User: The target is a protein from Dialister containing a type I restriction enzyme endonuclease domain, and this sequence may be just one domain of it. The binder is a nanobody.

Target: MVANPNDIRQEYEELQRLAEAMTKEEKRFSREGFENEDELAVYDILVYKKGLTPGDIKKIKQCAKDITAVIRKKLLEMDHWKEKEQTREDMKYAIRNTLAPDVPESYDWDDVQHLTQRLYEHAYRHY

Starting nanobody: EVQLVESGGGLVQAGGSLRLSCVASGITIKNLYLAWYRQPPGNERDWVATIGPVKTFYADSVKGRFTVSRDNAKNTLYLQMNSLEPEDTATYYCWDYKHRIWGQGTLVTVSS

A model of the two together, with the target as the first chain:
Amino acid sequence: MVANPNDIRQEYEELQRLAEAMTKEEKRFSREGFENEDELAVYDILVYKKGLTPGDIKKIKQCAKDITAVIRKKLLEMDHWKEKEQTREDMKYAIRNTLAPDVPESYDWDDVQHLTQRLYEHAYRHY
Amino acid sequence: EVQLVESGGGLVQAGGSLRLSCVASGITIKNLYLAWYRQPPGNERDWVATIGPVKTFYADSVKGRFTVSRDNAKNTLYLQMNSLEPEDTATYYCWDYKHRIWGQGTLVTVSS
Repeated sequence: MVANPNDIRQEYEELQRLAEAMTKEEKRFSREGFENEDELAVYDILVYKKGLTPGDIKKIKQCAKDITAVIRKKLLEMDHWKEKEQTREDMKYAIRNTLAPDVPESYDWDDVQHLTQRLYEHAYRHY
Repeated sequence: EVQLVESGGGLVQAGGSLRLSCVASGITIKNLYLAWYRQPPGNERDWVATIGPVKTFYADSVKGRFTVSRDNAKNTLYLQMNSLEPEDTATYYCWDYKHRIWGQGTLVTVSS
């Protein structure tokens, strides 16, 4: 006795759809208000000091979205960006220019430079 | 052809004031991140202050005493140094983060 193949496929697809919905509902990037894991990864790099206010966190969340967007923009503009020092430095400069205006007041220039390097290394590994 | 030229250094007594200038040519500084660094005799170059389009950052050792500013019309970066201490003695350099160029420096000597 063989079950109808279409019934089995439909049942599997329903189970997969349910599992995906449950996973999305529990995913940390969604709970933190991000659209994807890329934005969350940047946010996690940016939130490395303690004692941040809710207002600081709100600024950092927007900054994470903006940094993710500027990295993607530079990837579209710069073919093979890892192969040349100029384009690697242009990526780092774009990250710094996006980051520096929006850091909380407790972040100093050493923090900005450290975070810029960390975000650049993240971009280098991830993209 | 991109150049940064510092000036305004000299000898000043402790507690005095001095204003350094960094004139840029070949670039427009309006939206750049620019910095002052200093190199005390026999030591490594230390960060002093950075100015961007929106925010300005200062090293703890100079907060409240030094003020960085820019005049876009003159394409010039300034460092106003007040309440100078002998530990401020150094050659002062301006730095352009985008073009990664240094000026040639201007010497500041603070006597006690």

Where is the site?

Expert: It spans a helical stretch of the target from Gln86 to Ala100, the loop from Pro101 to Asp108, and Trp109 and Val112 in the next helix. Numbering is sequential along each chain, with no antibody scheme. All structures and outcomes here are computed, not measured.

User: Would changing the binder's threonine 50 to serine and tyrosine 97 to lysine leave binding unaffected?

Expert: No, predicted binding drops sharply. Both original residues pack against target Trp109 and hydrogen-bond to it, and Tyr97 also meets target Tyr93. The variant has no reliable pose, perhaps because it strips packing surface from around that tryptophan.

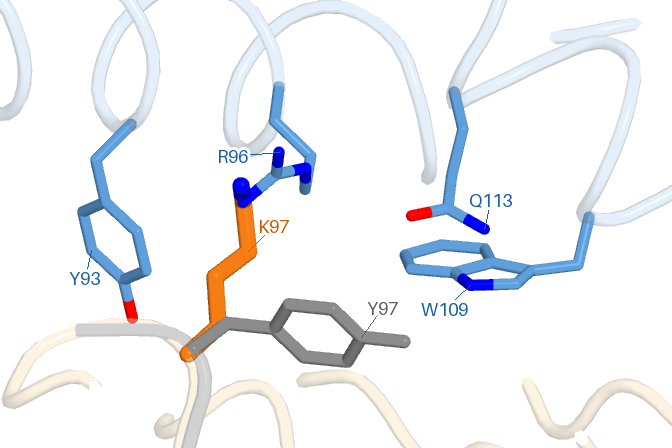
Tyrosine 97 to lysine, overlaid on the earlier pose near target Tyr93 and Trp109, with the old side chain gray, the new orange and target residues blue. These views use one predicted model apiece and draw its polar contacts as dashes; some don't hold up in repeat predictions, and the text doesn't count them.

User: How does asparagine 31 to proline fare against the starting design?

Expert: It is predicted to fare worse. Asn31, in CDR1, only grazes target Tyr93, so contacts hardly explain why the pose becomes uncertain. Proline may constrain the loop unfavorably.

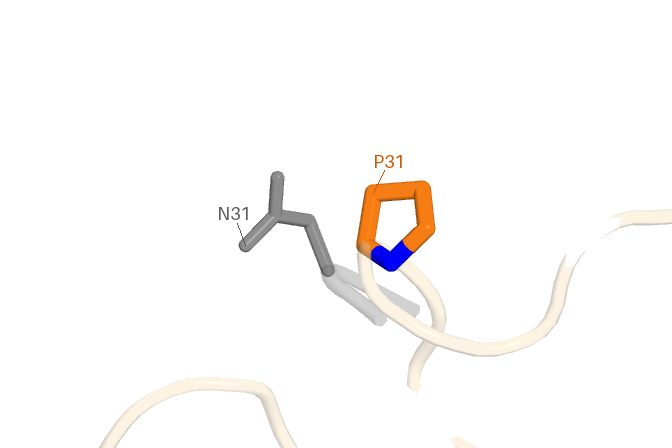
Asparagine 31 to proline, with no target residue close enough to draw.

User: After phenylalanine 57 to leucine and lysine 98 to serine, does binding go down?

Expert: Yes, steeply in the prediction, with no dependable pose. Phe57 in CDR2 lies against target Val103, Asp108, Trp109 and Val112, while Lys98 in CDR3 rests on target Tyr93. Either smaller residue could leave a gap.

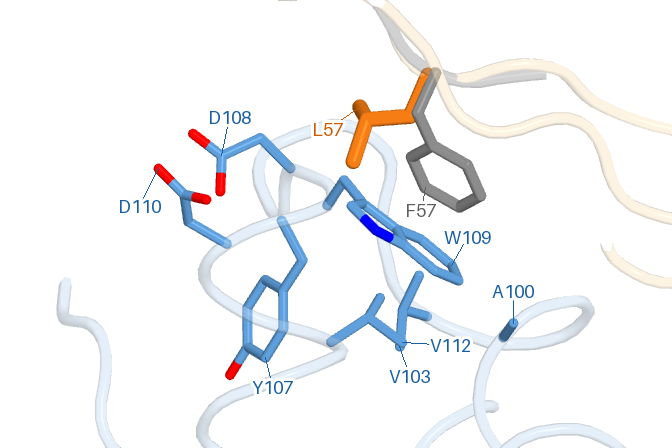
Phenylalanine 57 to leucine, overlaid on the earlier pose near target Val103, Trp109 and Val112.

User: Do lysine 55 to tyrosine and phenylalanine 57 to arginine bring stronger binding?

Expert: No, modelled binding weakens greatly, and the binder's placement is unresolved. Lys55 originally packs on target Pro101 and hydrogen-bonds to the Val103 backbone. Tyrosine may lack the flexibility for that, and arginine brings charge to a largely nonpolar patch.

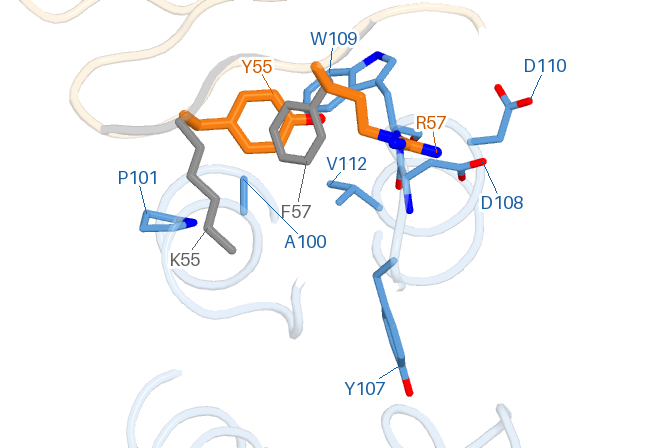
Lysine 55 to tyrosine and phenylalanine 57 to arginine, overlaid on the earlier pose near target Pro101 and Trp109.

User: Were the binder to carry tyrosine 33 to phenylalanine and lysine 55 to tyrosine, how would it fare?

Expert: Likely far worse, with no trustworthy pose. Tyr33 in CDR1 touches target Asn97, Ala100 and Trp109, and phenylalanine removes only its hydroxyl. Tyr55 recurs from the previous variant, making it a suspect, though it is not isolated.

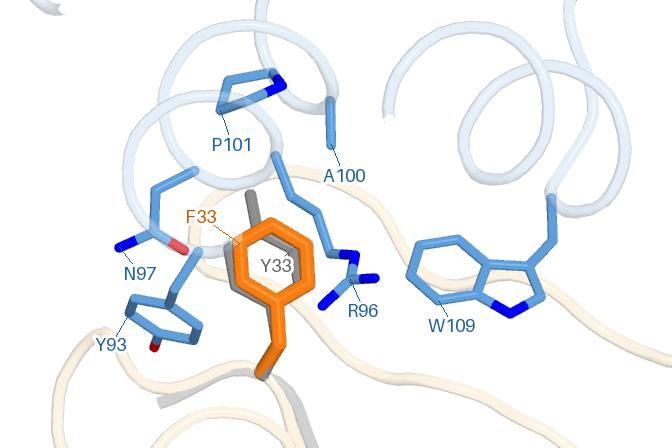
Tyrosine 33 to phenylalanine near target Asn97, Ala100 and Trp109.

User: Is binding unaffected by phenylalanine 57 to valine with arginine 100 to threonine?

Expert: No, it is expected to fall sharply, and no clear pose emerges. Valine offers much less surface to target Trp109 and Val112. Threonine cannot reproduce the salt bridge from Arg100 in CDR3 to target Glu85, and may not reach Glu89.

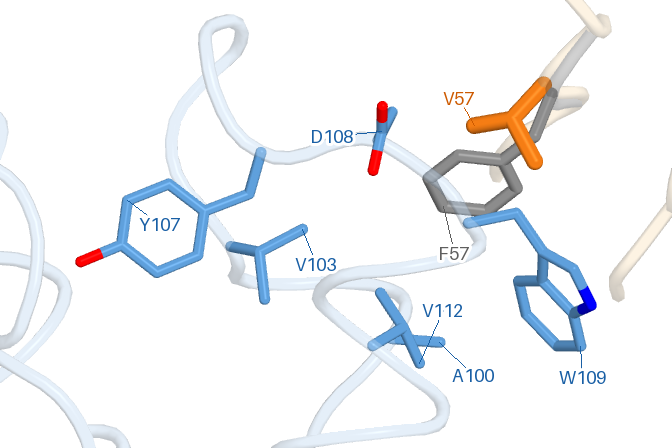
Phenylalanine 57 to valine, overlaid on the earlier pose near target Trp109 and Val112.

User: Briefly, how does tyrosine 33 to leucine compare with the starting design?

Expert: It is predicted to fare better, and becomes the current lead. Leu33 keeps target Asn97 but trades Ala100 and Trp109 for Tyr93 and Arg96. The binder's Tyr97 gains packing on target Arg96, and its Arg100 a hydrogen bond to Gln86. Both hydrogen bonds to target Trp109 disappear, as does Phe57's contact with Val103. The smaller side chain may let the binder settle better against the helix.

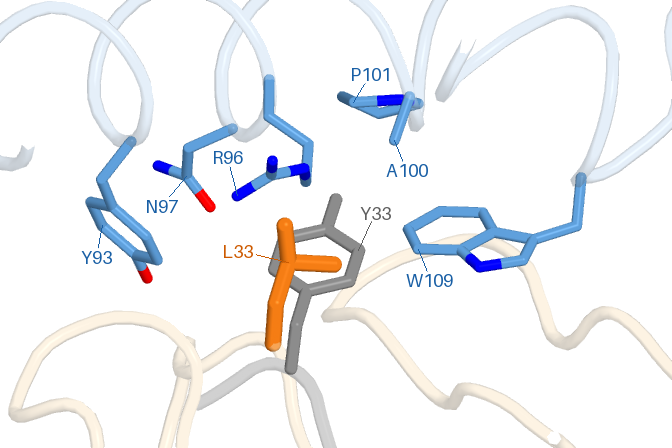
Tyrosine 33 to leucine near target Tyr93, Arg96 and Asn97.

User: With tyrosine 97 to leucine and arginine 100 to glycine, does binding decline?

Expert: Yes, predicted binding falls far below the current lead, without a settled pose. Tyr97 spans target Tyr93, Arg96 and Trp109, which leucine may be too small to do. Glycine removes the side chain that engages target Glu85, Gln86 and Glu89.

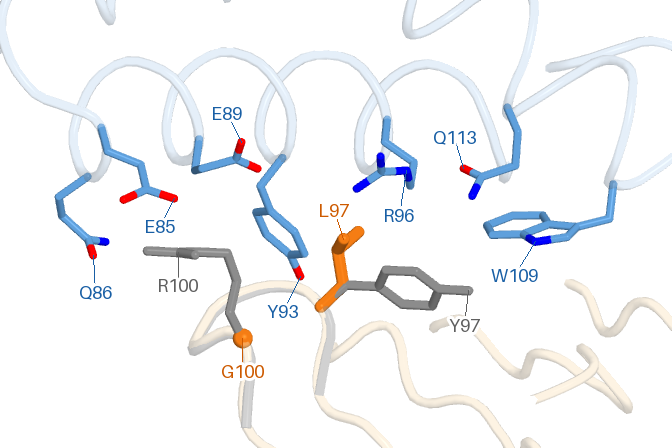
Tyrosine 97 to leucine and arginine 100 to glycine, overlaid on the earlier pose near target Glu89, Tyr93 and Trp109.

User: Do lysine 55 to arginine and phenylalanine 57 to tryptophan strengthen binding?

Expert: Yes, stronger binding is predicted, and both enter the current lead. Arg55 keeps lysine's contacts with target Pro101 and the Val103 backbone. Trp57 keeps target Asp108 and Trp109 while exchanging Val112 for Ala100, and the binder's Tyr97 regains its hydrogen bond to Trp109. The broader ring may fill this patch better, although the replacements cannot be credited separately.

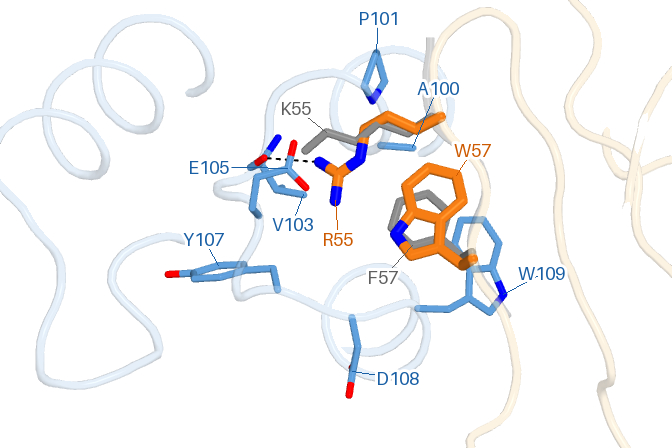
Lysine 55 to arginine and phenylalanine 57 to tryptophan near target Ala100, Pro101 and Trp109.

User: How would the binder fare with tryptophan 57 to phenylalanine and tyrosine 97 to leucine?

Expert: Likely far worse than the current lead, with its docking uncertain. Both rings being replaced contact target Trp109. Earlier designs accommodate Phe57, so suspicion falls more on Leu97, which lacks both tyrosine's ring and its hydroxyl.

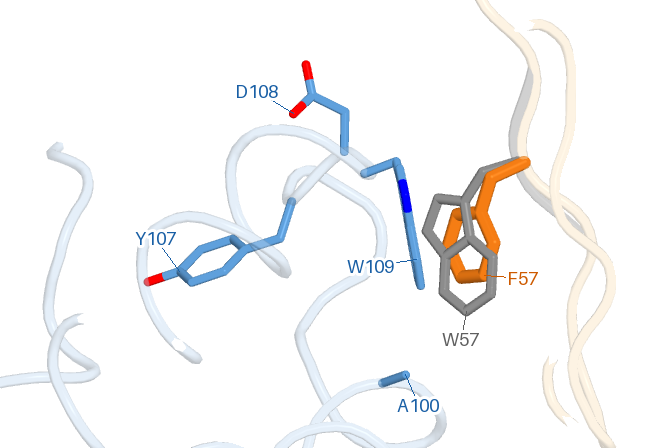
Tryptophan 57 to phenylalanine, overlaid on the earlier pose near target Ala100, Asp108 and Trp109.

User: Would leucine 33 to valine and tyrosine 97 to phenylalanine leave binding unchanged?

Expert: No, computed binding drops heavily, and no convincing pose remains. In the current lead, both residues pack on target Tyr93, Arg96 and Trp109. Valine shortens the reach and phenylalanine cannot make the hydroxyl's bond to Trp109, so either could matter.

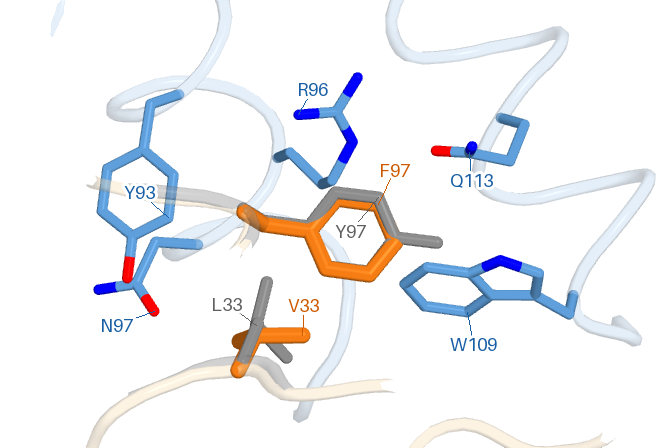
Leucine 33 to valine and tyrosine 97 to phenylalanine, overlaid on the earlier pose near target Tyr93, Arg96 and Trp109.

User: How does arginine 100 to lysine compare with the current lead?

Expert: It fares worse in the prediction. Arg100 hydrogen-bonds to target Gln86 and packs on Glu89. Lysine keeps that packing and adds a salt bridge to Glu89, but loses Gln86. Positive charge alone seems insufficient, so arginine's reach and multiple hydrogen-bond donors may count.

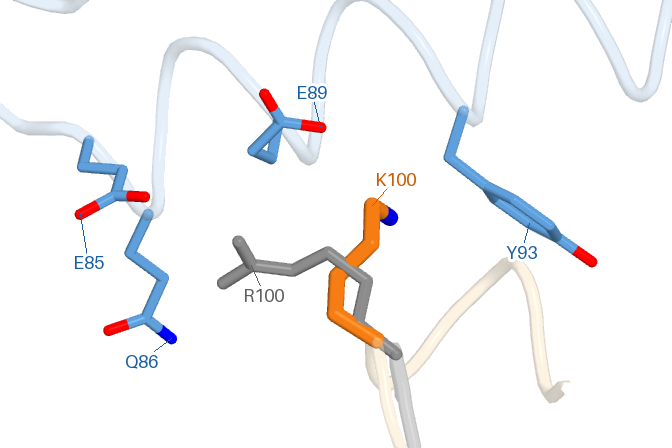
Arginine 100 to lysine near target Gln86 and Glu89.

User: After leucine 32 to tyrosine and arginine 100 to histidine, does binding go down?

Expert: Yes, by a large predicted margin. Either residue at position 32 only brushes target Tyr93. His100 packs on and hydrogen-bonds to target Glu89 but misses Gln86, while the binder's Arg55 leaves target Pro101 and gains backbone bonds to Glu105 and Tyr107. Losing arginine at 100 may contribute, but the contacts do not explain so large a drop.

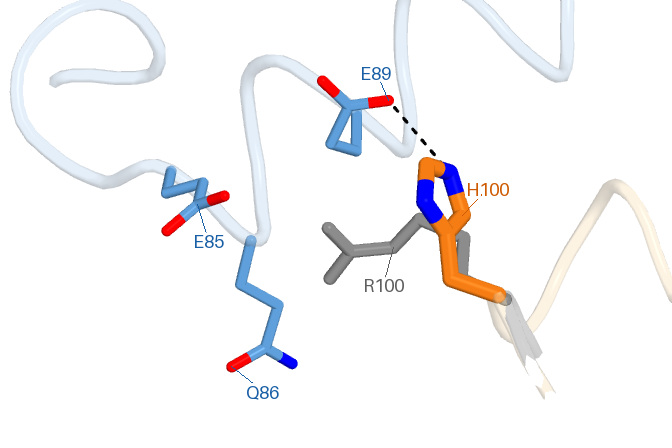
Arginine 100 to histidine near target Gln86 and Glu89.

User: Do tyrosine 97 to arginine and arginine 100 to leucine bring stronger binding?

Expert: No, binding is expected to weaken greatly, with no credible pose. Arginine would replace the ring lying against target Tyr93 and Trp109 and put positive charge near target Arg96. Leucine's side chain cannot hydrogen-bond to target Gln86.

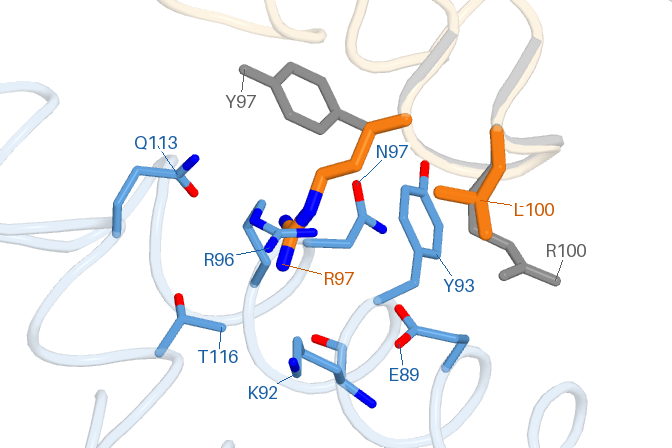
Tyrosine 97 to arginine and arginine 100 to leucine, overlaid on the earlier pose near target Glu89, Tyr93 and Arg96.

User: Were the binder to carry asparagine 31 to threonine and leucine 33 to methionine, how would it fare?

Expert: Likely on par with the current lead, which stays in place. Thr31 gives up faint contacts with target Tyr93 and Asn97. Met33 keeps target Arg96 and Trp109 and swaps Tyr93 for Ala100, while the binder's Tyr97 loses its hydrogen bond to Trp109. A flexible nonpolar chain seems a reasonable substitute for leucine.

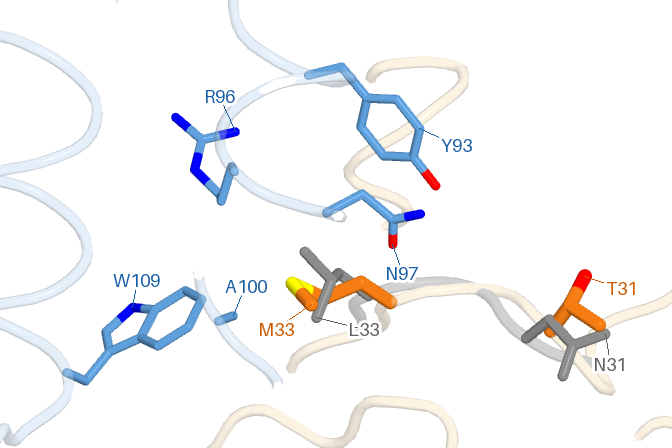
Asparagine 31 to threonine and leucine 33 to methionine near target Arg96, Ala100 and Trp109.

User: Would arginine 55 to lysine and lysine 98 to phenylalanine leave binding unaffected?

Expert: No, predicted binding rises, and this variant becomes the current lead. Lys55 leaves arginine's partners, target Pro101 and Val103, to pack on Glu105 and hydrogen-bond to the backbones of Pro104, Glu105 and Tyr107. Phe98 gives up lysine's packing on target Tyr93 and only skims Asn97.

The binder's Pro53 takes over from Val54 against target Pro101, and Trp57 gains target Val112 and a bond to the Tyr107 backbone. The binder's Tyr97 loses its hydrogen bond to Trp109, and its Arg100 no longer packs on Glu89. A better fit to the target loop may explain the gain, but neither replacement is isolated.

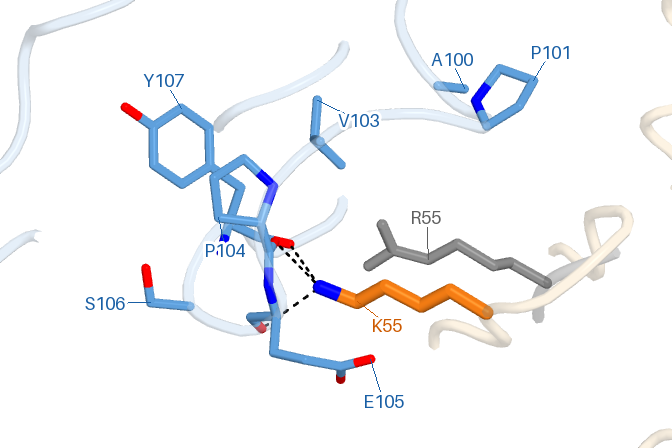
Arginine 55 to lysine near target Pro104, Glu105 and Tyr107.

User: Which design is best overall?

Expert: That last variant, which has a confidently modelled interface and is predicted to bind far better than the start. It carries Leu33, Trp57 and Phe98, with position 55 back to lysine.

Final nanobody: EVQLVESGGGLVQAGGSLRLSCVASGITIKNLLLAWYRQPPGNERDWVATIGPVKTWYADSVKGRFTVSRDNAKNTLYLQMNSLEPEDTATYYCWDYFHRIWGQGTLVTVSS

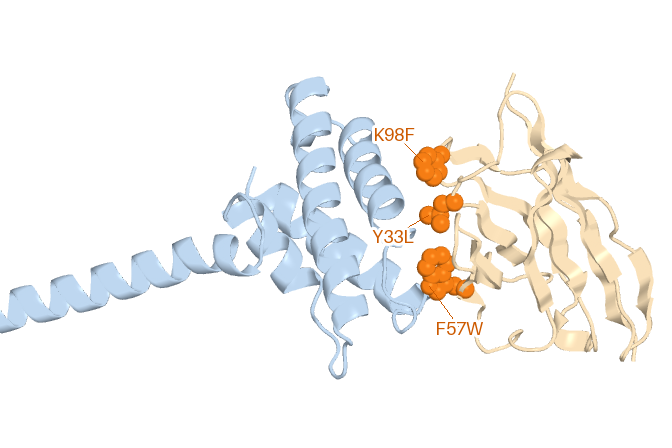
The final complex, with the target pale blue, the binder pale orange and side chains that differ from the start as orange spheres.

User: What does this target want from a binder?

Expert: The predictions favor broad packing around target Trp109 and Tyr93. The binder's Trp47, Thr50, Trp57 and Tyr97 surround Trp109, while its Trp95 and Tyr97 meet Tyr93. They favor a large aromatic at 57 and tyrosine at 97, although evidence for both comes from paired replacements. Hydrogen bonds to Trp109 appear dispensable.

Position 33 suits leucine, or apparently methionine, over tyrosine. Position 55 suits a long, positive donor for the target loop's backbone. Position 100 favors arginine, even over lysine, and in the final model it forms a salt bridge with target Asp90 and a hydrogen bond to the Glu89 backbone.

The predictions argue against proline at 31 and against giving up Arg100. Less certainly, they disfavor tyrosine at 55 and small or charged side chains at 57 and 97.